The target was EsxD, a type VII secretion protein from Mycobacteriaceae.

Target sequence: MALLQVTPEMMRSTAQKIETALEHATVIANQYLANHEAMGAAWQGDGYMSSTNTAGKVQHGLVQATTYGNHLKDGLIKAAMMMEQHEMDASHSFSSFGAVST

Starting binder sequence: SEEEAEKLKKQIDDVANNSDDPDKALSLLRRYARITVEPLKDGKETTDENIDLQKEAPDSDEAEEARDALIDALDEFEDAVAEVVN

Backbone model:
């Protein structure tokens, strides 16, 4: 099982899964970060400082994951379009070109 | 790294604009996907390492639920990226 074939449909499906997962992770991470910030009113000291360091790393990782994930999503859509255009050109080599505009 | 990600994105855009080579575009996307996974792994490990500290927090049950939900969401994203890599 060393080789997988990836189709335009799979590329678009994966791009949507990435978008959905990023949206979900962003909501959850923002809730986590807001909850952590609110704890600072009642919880202070070495435990809170260590937990704050963790929250900062999570925030940084989310920013990077969002940037890279959006780029990956866009790239998958572009690749799907390239494969679809390539297949369309191969099938429409010499046929008459009826204009279909609707 | 961020520099590597920027280089790969430019290569992907170049293939999309100046070349009709879906296999090359997919190869570049697979390399890009591996870079995307690395920040998620670090975040998940850091979150797991702090679970004992979060048990000391006021409202520790809510903090634990938020942490678990975050890890689940990151796993979901990682799984989606894995479909490109594999």
């Amino acid at each position: 099982m060393a080789l997988l074939q990836v189709t335009p449909e799979m590329m678009r499906s994966t791009a949507q899964k990435i978008e959905t997962a990023l949206e979900h992770a962003t909501v959850i991470a923002n809730q986590y970060l807001a909850n952590h910030e609110a704890m600072g009113a009642a919880w202070q000291g070495d435990g809170y400082m260590s937990s704050t360091n963790t929250a900062g790393k999570v925030q940084h990782g989310l920013v990077q994951a969002t940037t890279y994930g959006n780029h990956l999503k866009d790239g998958l859509i572009k690749a799907a379009m390239m494969m679809e255009q390539h297949e369309m050109d191969a099938s429409h080599s010499f046929s008459s070109f009826g204009a279909v505009s609707t | 790294s961020e520099e590597e990600a920027e280089k790969l994105k430019k290569q992907i855009d170049d293939v999309a604009n100046n070349s009709d080579d879906p296999d090359k575009a997919l190869s570049l996307l697979r390399r890009y996907a591996r870079i995307t996974v690395e920040p998620l792994k670090d975040g998940k490990e850091t979150t797991d390492e702090n679970i004992d500290l979060q048990k000391e927090a006021p409202d520790s049950d809510e903090a634990e639920e938020a942490r678990d939900a975050l890890i689940d969401a990151l796993d979901e994203f990682e799984d989606a990226v894995a479909e490109v890599v594999n």

All structures were modeled, and every effect on binding is a prediction drawn from them, not a measurement.

The first mutant combined the binder edits L26S, A73M and N86W. L26 had rested against target V6, A73 against target H24 and A25, and N86 had grazed target L4. The mutant was predicted to bind more weakly than the starting design, which remained the current lead. It could not be placed reliably on EsxD, so contacts offered no explanation.

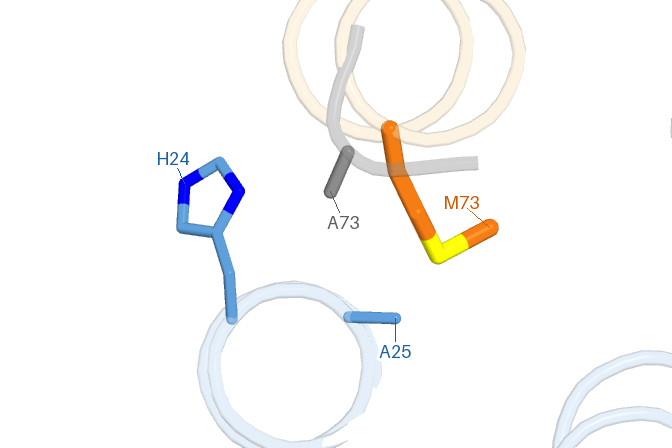
A73M beside target H24 and A25, with the old side chain in gray, the new one in orange and target residues in blue. Throughout, dashed lines are the polar contacts of just the one model drawn; the text follows the consensus of the predictions, so the two can differ.

Y32L and T36I changed neighboring turns of binder helix 2. Both original residues contacted target Y68, and binder Y32 also met target L72 and hydrogen-bonded to target H71. The pair was predicted to diminish binding sharply. No dependable pose emerged, although leucine plainly lacks the ring and hydroxyl that tyrosine brought to this patch.

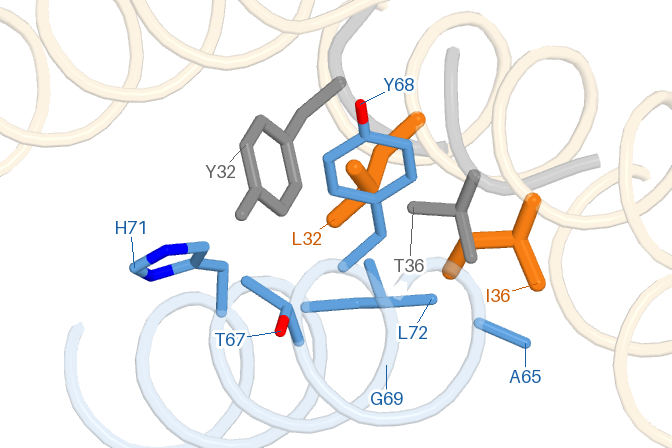
Y32L and T36I near target Y68, H71 and L72.

Farther along helix 2, T46Y and T47I replaced a threonine lying against target T54 and K57 and another just reaching target V58. This mutant was expected to be a much stronger binder and became the current lead. Y46 kept the old partners and added packing and a hydrogen bond with target N53, while I47 met target T54. The larger side chains probably covered this target helix more fully, though their shares were not separated here.

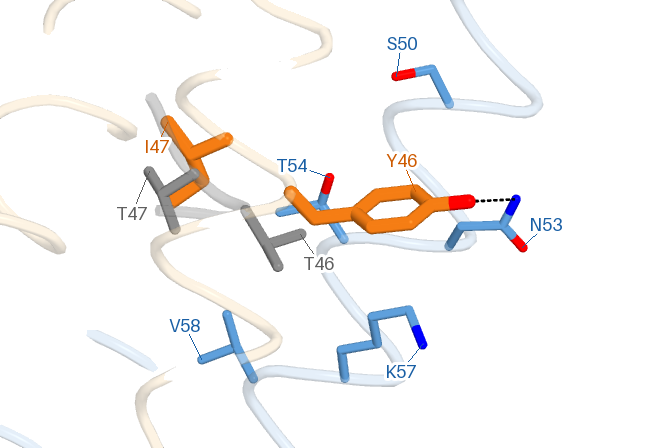
T46Y and T47I facing target N53, T54, K57 and V58.

L53H, Q54L and E56F altered the end of helix 2 and the following loop. Binder L53 had contacted target D46 and S50, Q54 had hydrogen-bonded to target S50 and T54, and E56 had skimmed target W43 and G47. Predicted binding was far weaker than for the current lead. H53 lay against target G47, S50 and T54, but L54 and F56 made only glancing contact. Polar bonds had apparently been traded for hydrophobic groups that found little to cover.

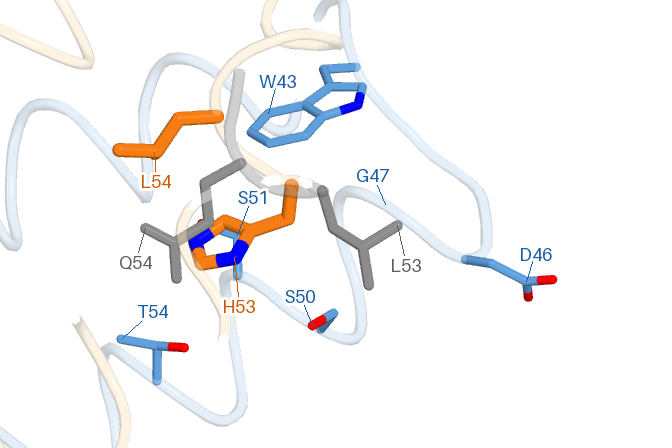
L53H and Q54L near target G47, S50, S51 and T54.

The next mutant paired S1K with L26S. Binder S1 had brushed target Y68, and L26 sat against target V6 and M11. The edits were predicted to diminish binding greatly. K1 remained peripheral, while S26 scarcely reached target L4 and M11, making lost hydrophobic contact at position 26 the likelier cause.

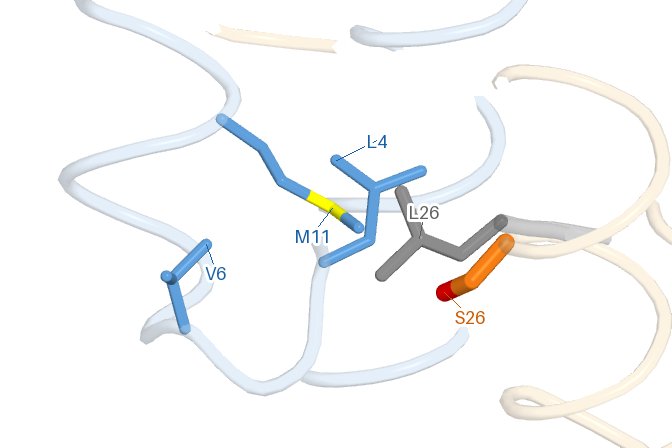
L26S beside target L4, V6 and M11.

L40F alone enlarged a helix 2 leucine that contacted target L62 and A65. The mutant was expected to be a much weaker binder. F40 retained target A65 but lost L62, suggesting that a flat, rigid ring fitted this site less well than a branched chain.

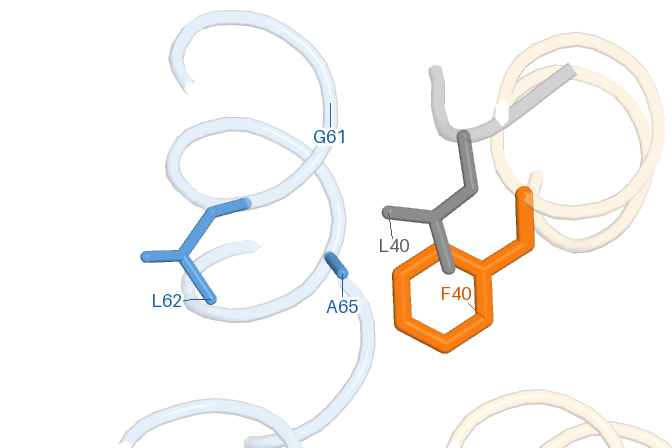
L40F facing target G61, L62 and A65.

L26E put a charge on the binder where leucine had met target V6 and M11. This mutant was predicted to bind far more weakly. E26 still reached target V6 but not M11. A carboxylate is costly to remove from water, so it was probably a poor match for this nonpolar patch.

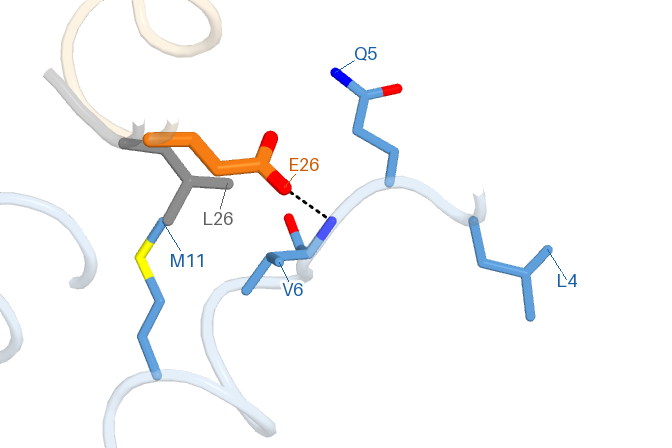
L26E beside target V6 and M11.

S1T and V84F lay at opposite ends of the binder, where S1 had grazed target Y68 and V84, in helix 3, had contacted target L72 and L76. Together they were predicted to diminish binding substantially. T1 had no lasting contact, and F84 kept target L76 but exchanged L72 for T14. Binder V81 also lost target I18, so the ring may have crowded the local packing.

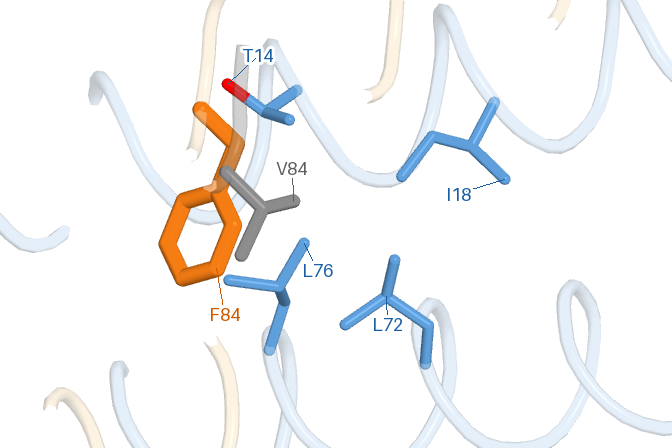
V84F among target T14, I18, L72 and L76.

K9N in helix 1 came with A33V and P39H in helix 2. K9 had touched target H71, A33 target L72, and P39 target G61, Q64 and Y68. A much weaker binder was expected. N9 and V33 kept their partners, but H39 retained only target Y68. N9 also formed a hydrogen bond to target H71 as binder Y32 lost its own. Either that exchange or the reduced packing at position 39 could have contributed.

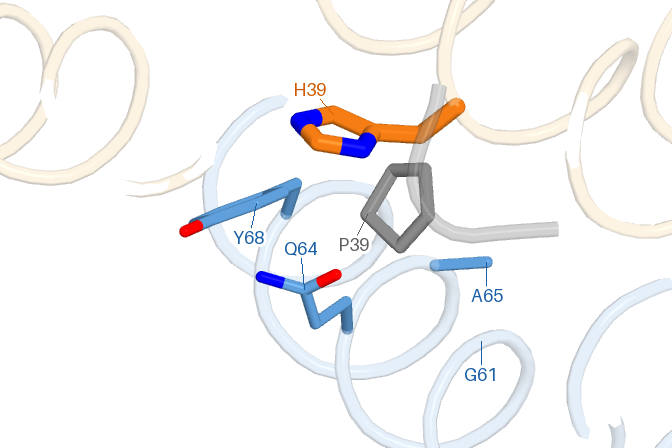
P39H near target G61, Q64 and Y68.

L53N replaced the binder leucine lying against target D46 and S50. It was predicted to boost binding and joined T46Y and T47I in the current lead. The new asparagine hydrogen-bonded to target S50, and a small amide plausibly suited these polar surroundings better than a hydrocarbon.

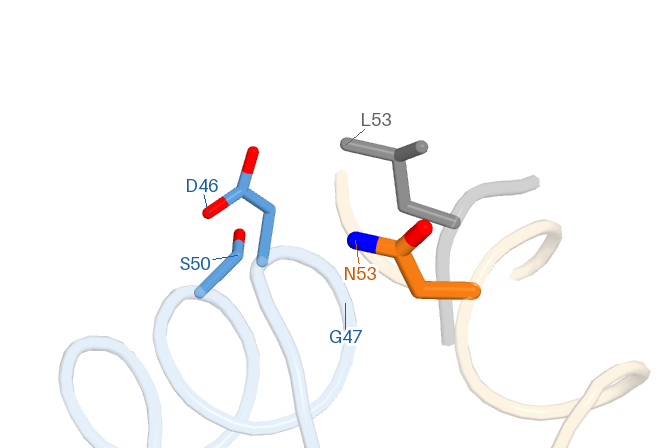
L53N beside target D46, G47 and S50.

A25L extended an alanine early in binder helix 2 that had only brushed target A79 and M82. The mutant was predicted to bind more weakly. L25 engaged target K78, A79 and M82, but binder P39, L40 and E62 lost contacts with target G61, L62 and N35, respectively. The local bulk may have compromised the fit farther along the interface.

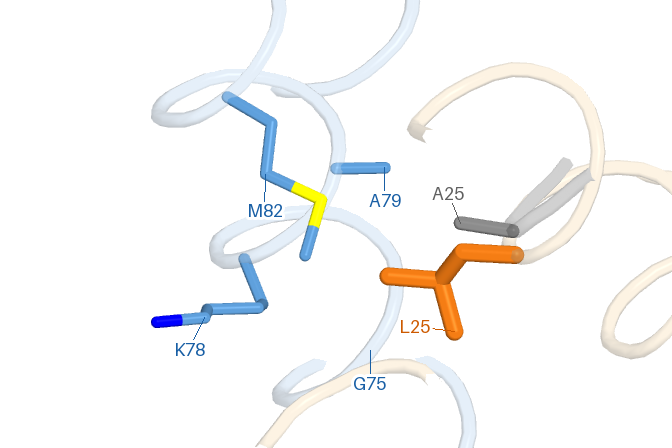
Binder A25L facing target K78, A79 and M82.

Y46T and N53L restored two starting residues while keeping I47. Binder Y46 had lain against target T54 and K57, and binder N53 had hydrogen-bonded to target S50. The reversions were predicted to diminish binding sharply. T46 and L53 kept those partners, but the hydrogen bond disappeared. Since the drop exceeded the earlier gain from L53N, tyrosine was probably useful in this background too.

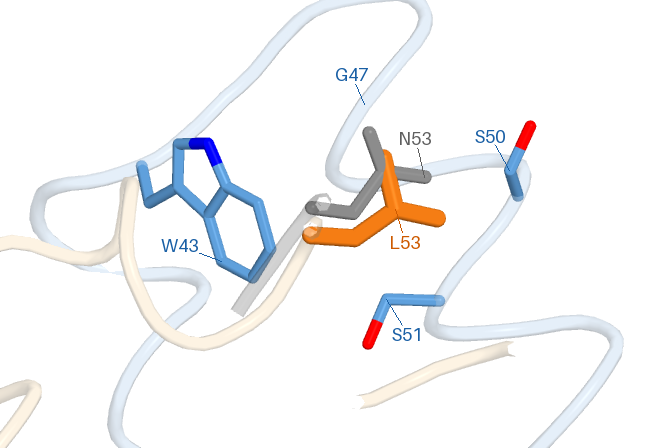
Binder N53L near target S50 and S51.

E76Q, F77I and N86V changed helix 3 and the binder's tail. E76 had hydrogen-bonded to target H24, F77 had contacted target A21 and L22, and N86 had no stable partner. The mutant was expected to be a far weaker binder. Q76 met target A21, I77 met target I18 and L22, and V86 stayed free. The whole binder shifted, with its A5 and Y32 losing target Y68 and its L29 losing target L72, which suggested disruption well beyond the edited sites.

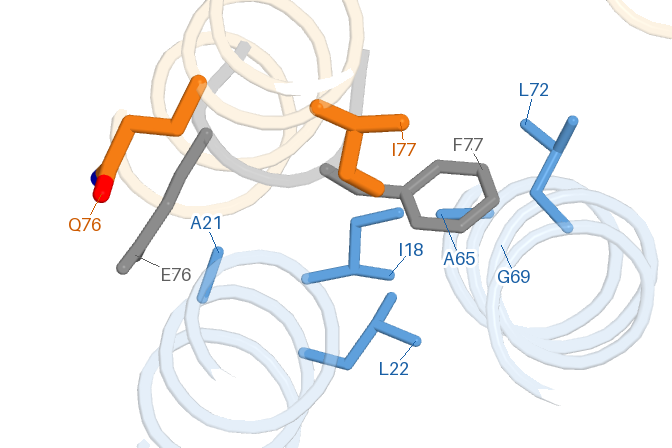
F77I and E76Q near target I18, A21 and L22, with the old binder laid onto the new pose.

Another mutant carried N53F, E56L and V81D. Binder N53 had bonded to target S50, E56 had skimmed target W43, and V81 had sat against target I18 and L72. It was predicted to bind much more weakly. Its placement was too uncertain to assign contacts, but a charge in the hydrophobic site of V81 and the loss of the amide at position 53 were both plausible liabilities.

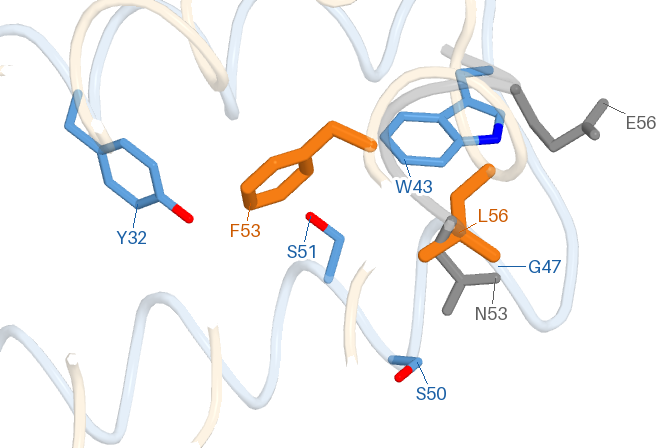
N53F and E56L near target W43 and S50, with the mutant laid onto the earlier design's pose.

P39A, G43L and Y46T ran along one face of helix 2. P39 had contacted target G61, Q64 and Y68, G43 had hardly reached target K57 and V58, and Y46 had covered target T54 and K57. This mutant was predicted to bind more tightly and became the current lead. A39 kept only target Y68 and T46 only target K57, but L43 settled against target V58, G61 and L62. Binder N50 also gained hydrogen bonds to target Y32 and S51. New hydrophobic packing, and a helix steadied by replacing proline and glycine, may have outweighed the loss of tyrosine, though no edit could be credited alone.

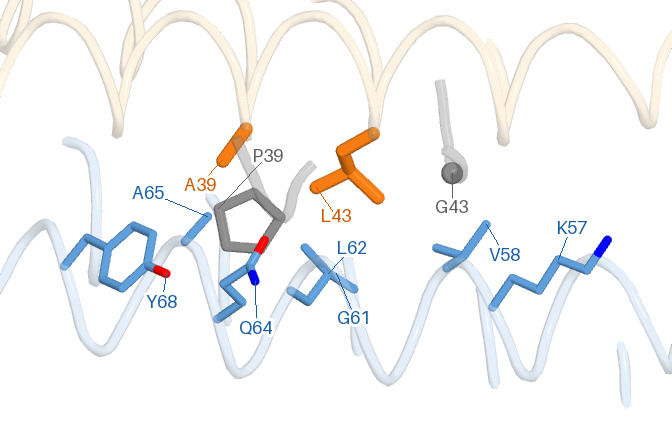
P39A and G43L along target V58, G61, L62 and Y68.

L26V, L29F and F77Y varied three hydrophobic binder residues. L26 had touched target V6; L29 target L72, G75 and L76; and F77 target A21, L22, A65, T66 and G69. The combination was predicted to diminish binding greatly. V26 fell short of firm contact, F29 exchanged target L72 for A79, and Y77 lost target T66 while hydrogen-bonding to the backbone of target A65 and G69. The added bonds apparently did not compensate for the altered packing.

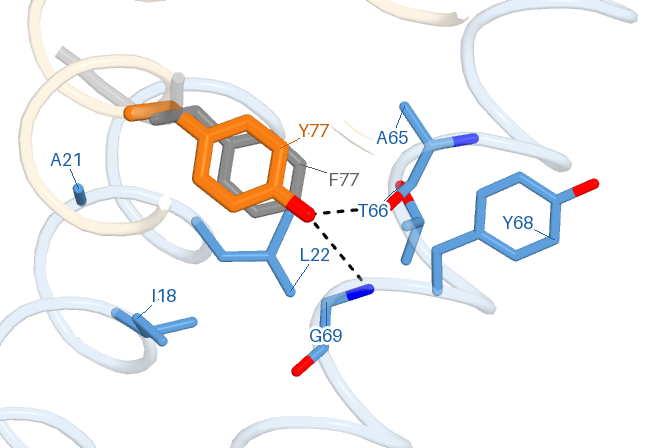
F77Y among target A21, L22, A65 and G69.

The best design overall carried P39A, G43L, T47I and L53N, with position 46 back at threonine, and was predicted to bind far more tightly than the starting design.

Final binder sequence: SEEEAEKLKKQIDDVANNSDDPDKALSLLRRYARITVEALKDLKETIDENIDNQKEAPDSDEAEEARDALIDALDEFEDAVAEVVN

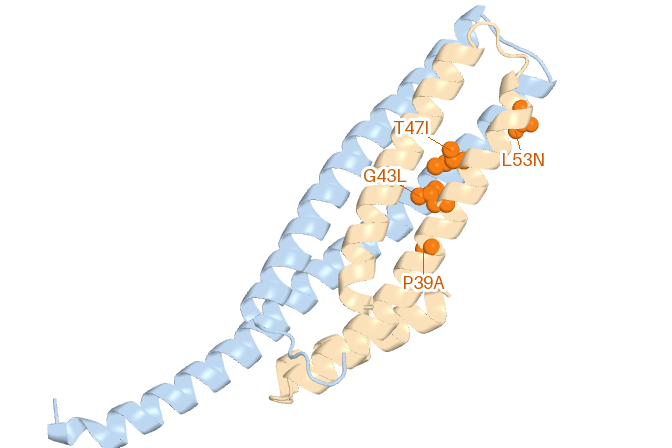
The final complex, with EsxD in pale blue, the binder in pale orange and side chains that differ from the start as orange spheres.

The predictions favored a helical binder with closely sized hydrophobic side chains along the EsxD helices. Binder L29, Y32 and T36 covered the target surface from Y68 to L76, while binder F77 and V81 met target A21, L22 and L72. Single edits supported leucine at binder position 26, facing target V6, and at position 40, facing target A65. Grouped edits supported more bulk opposite target T54 to L62, supplied by binder I47 with either Y46 or the A39 and L43 pair. Near target S50 and S51, the favored design instead used the polar amides of binder N50, N53 and Q54, of which only N53 was tested alone.

The predictions disfavored a charge at binder position 26, phenylalanine at 40 and leucine at 25. With less certainty, because the edits came in groups, they also disfavored shrinking L26, removing the rings at 32 and 77, adding rings at 29 and 84, charging position 81 and making position 54 hydrophobic.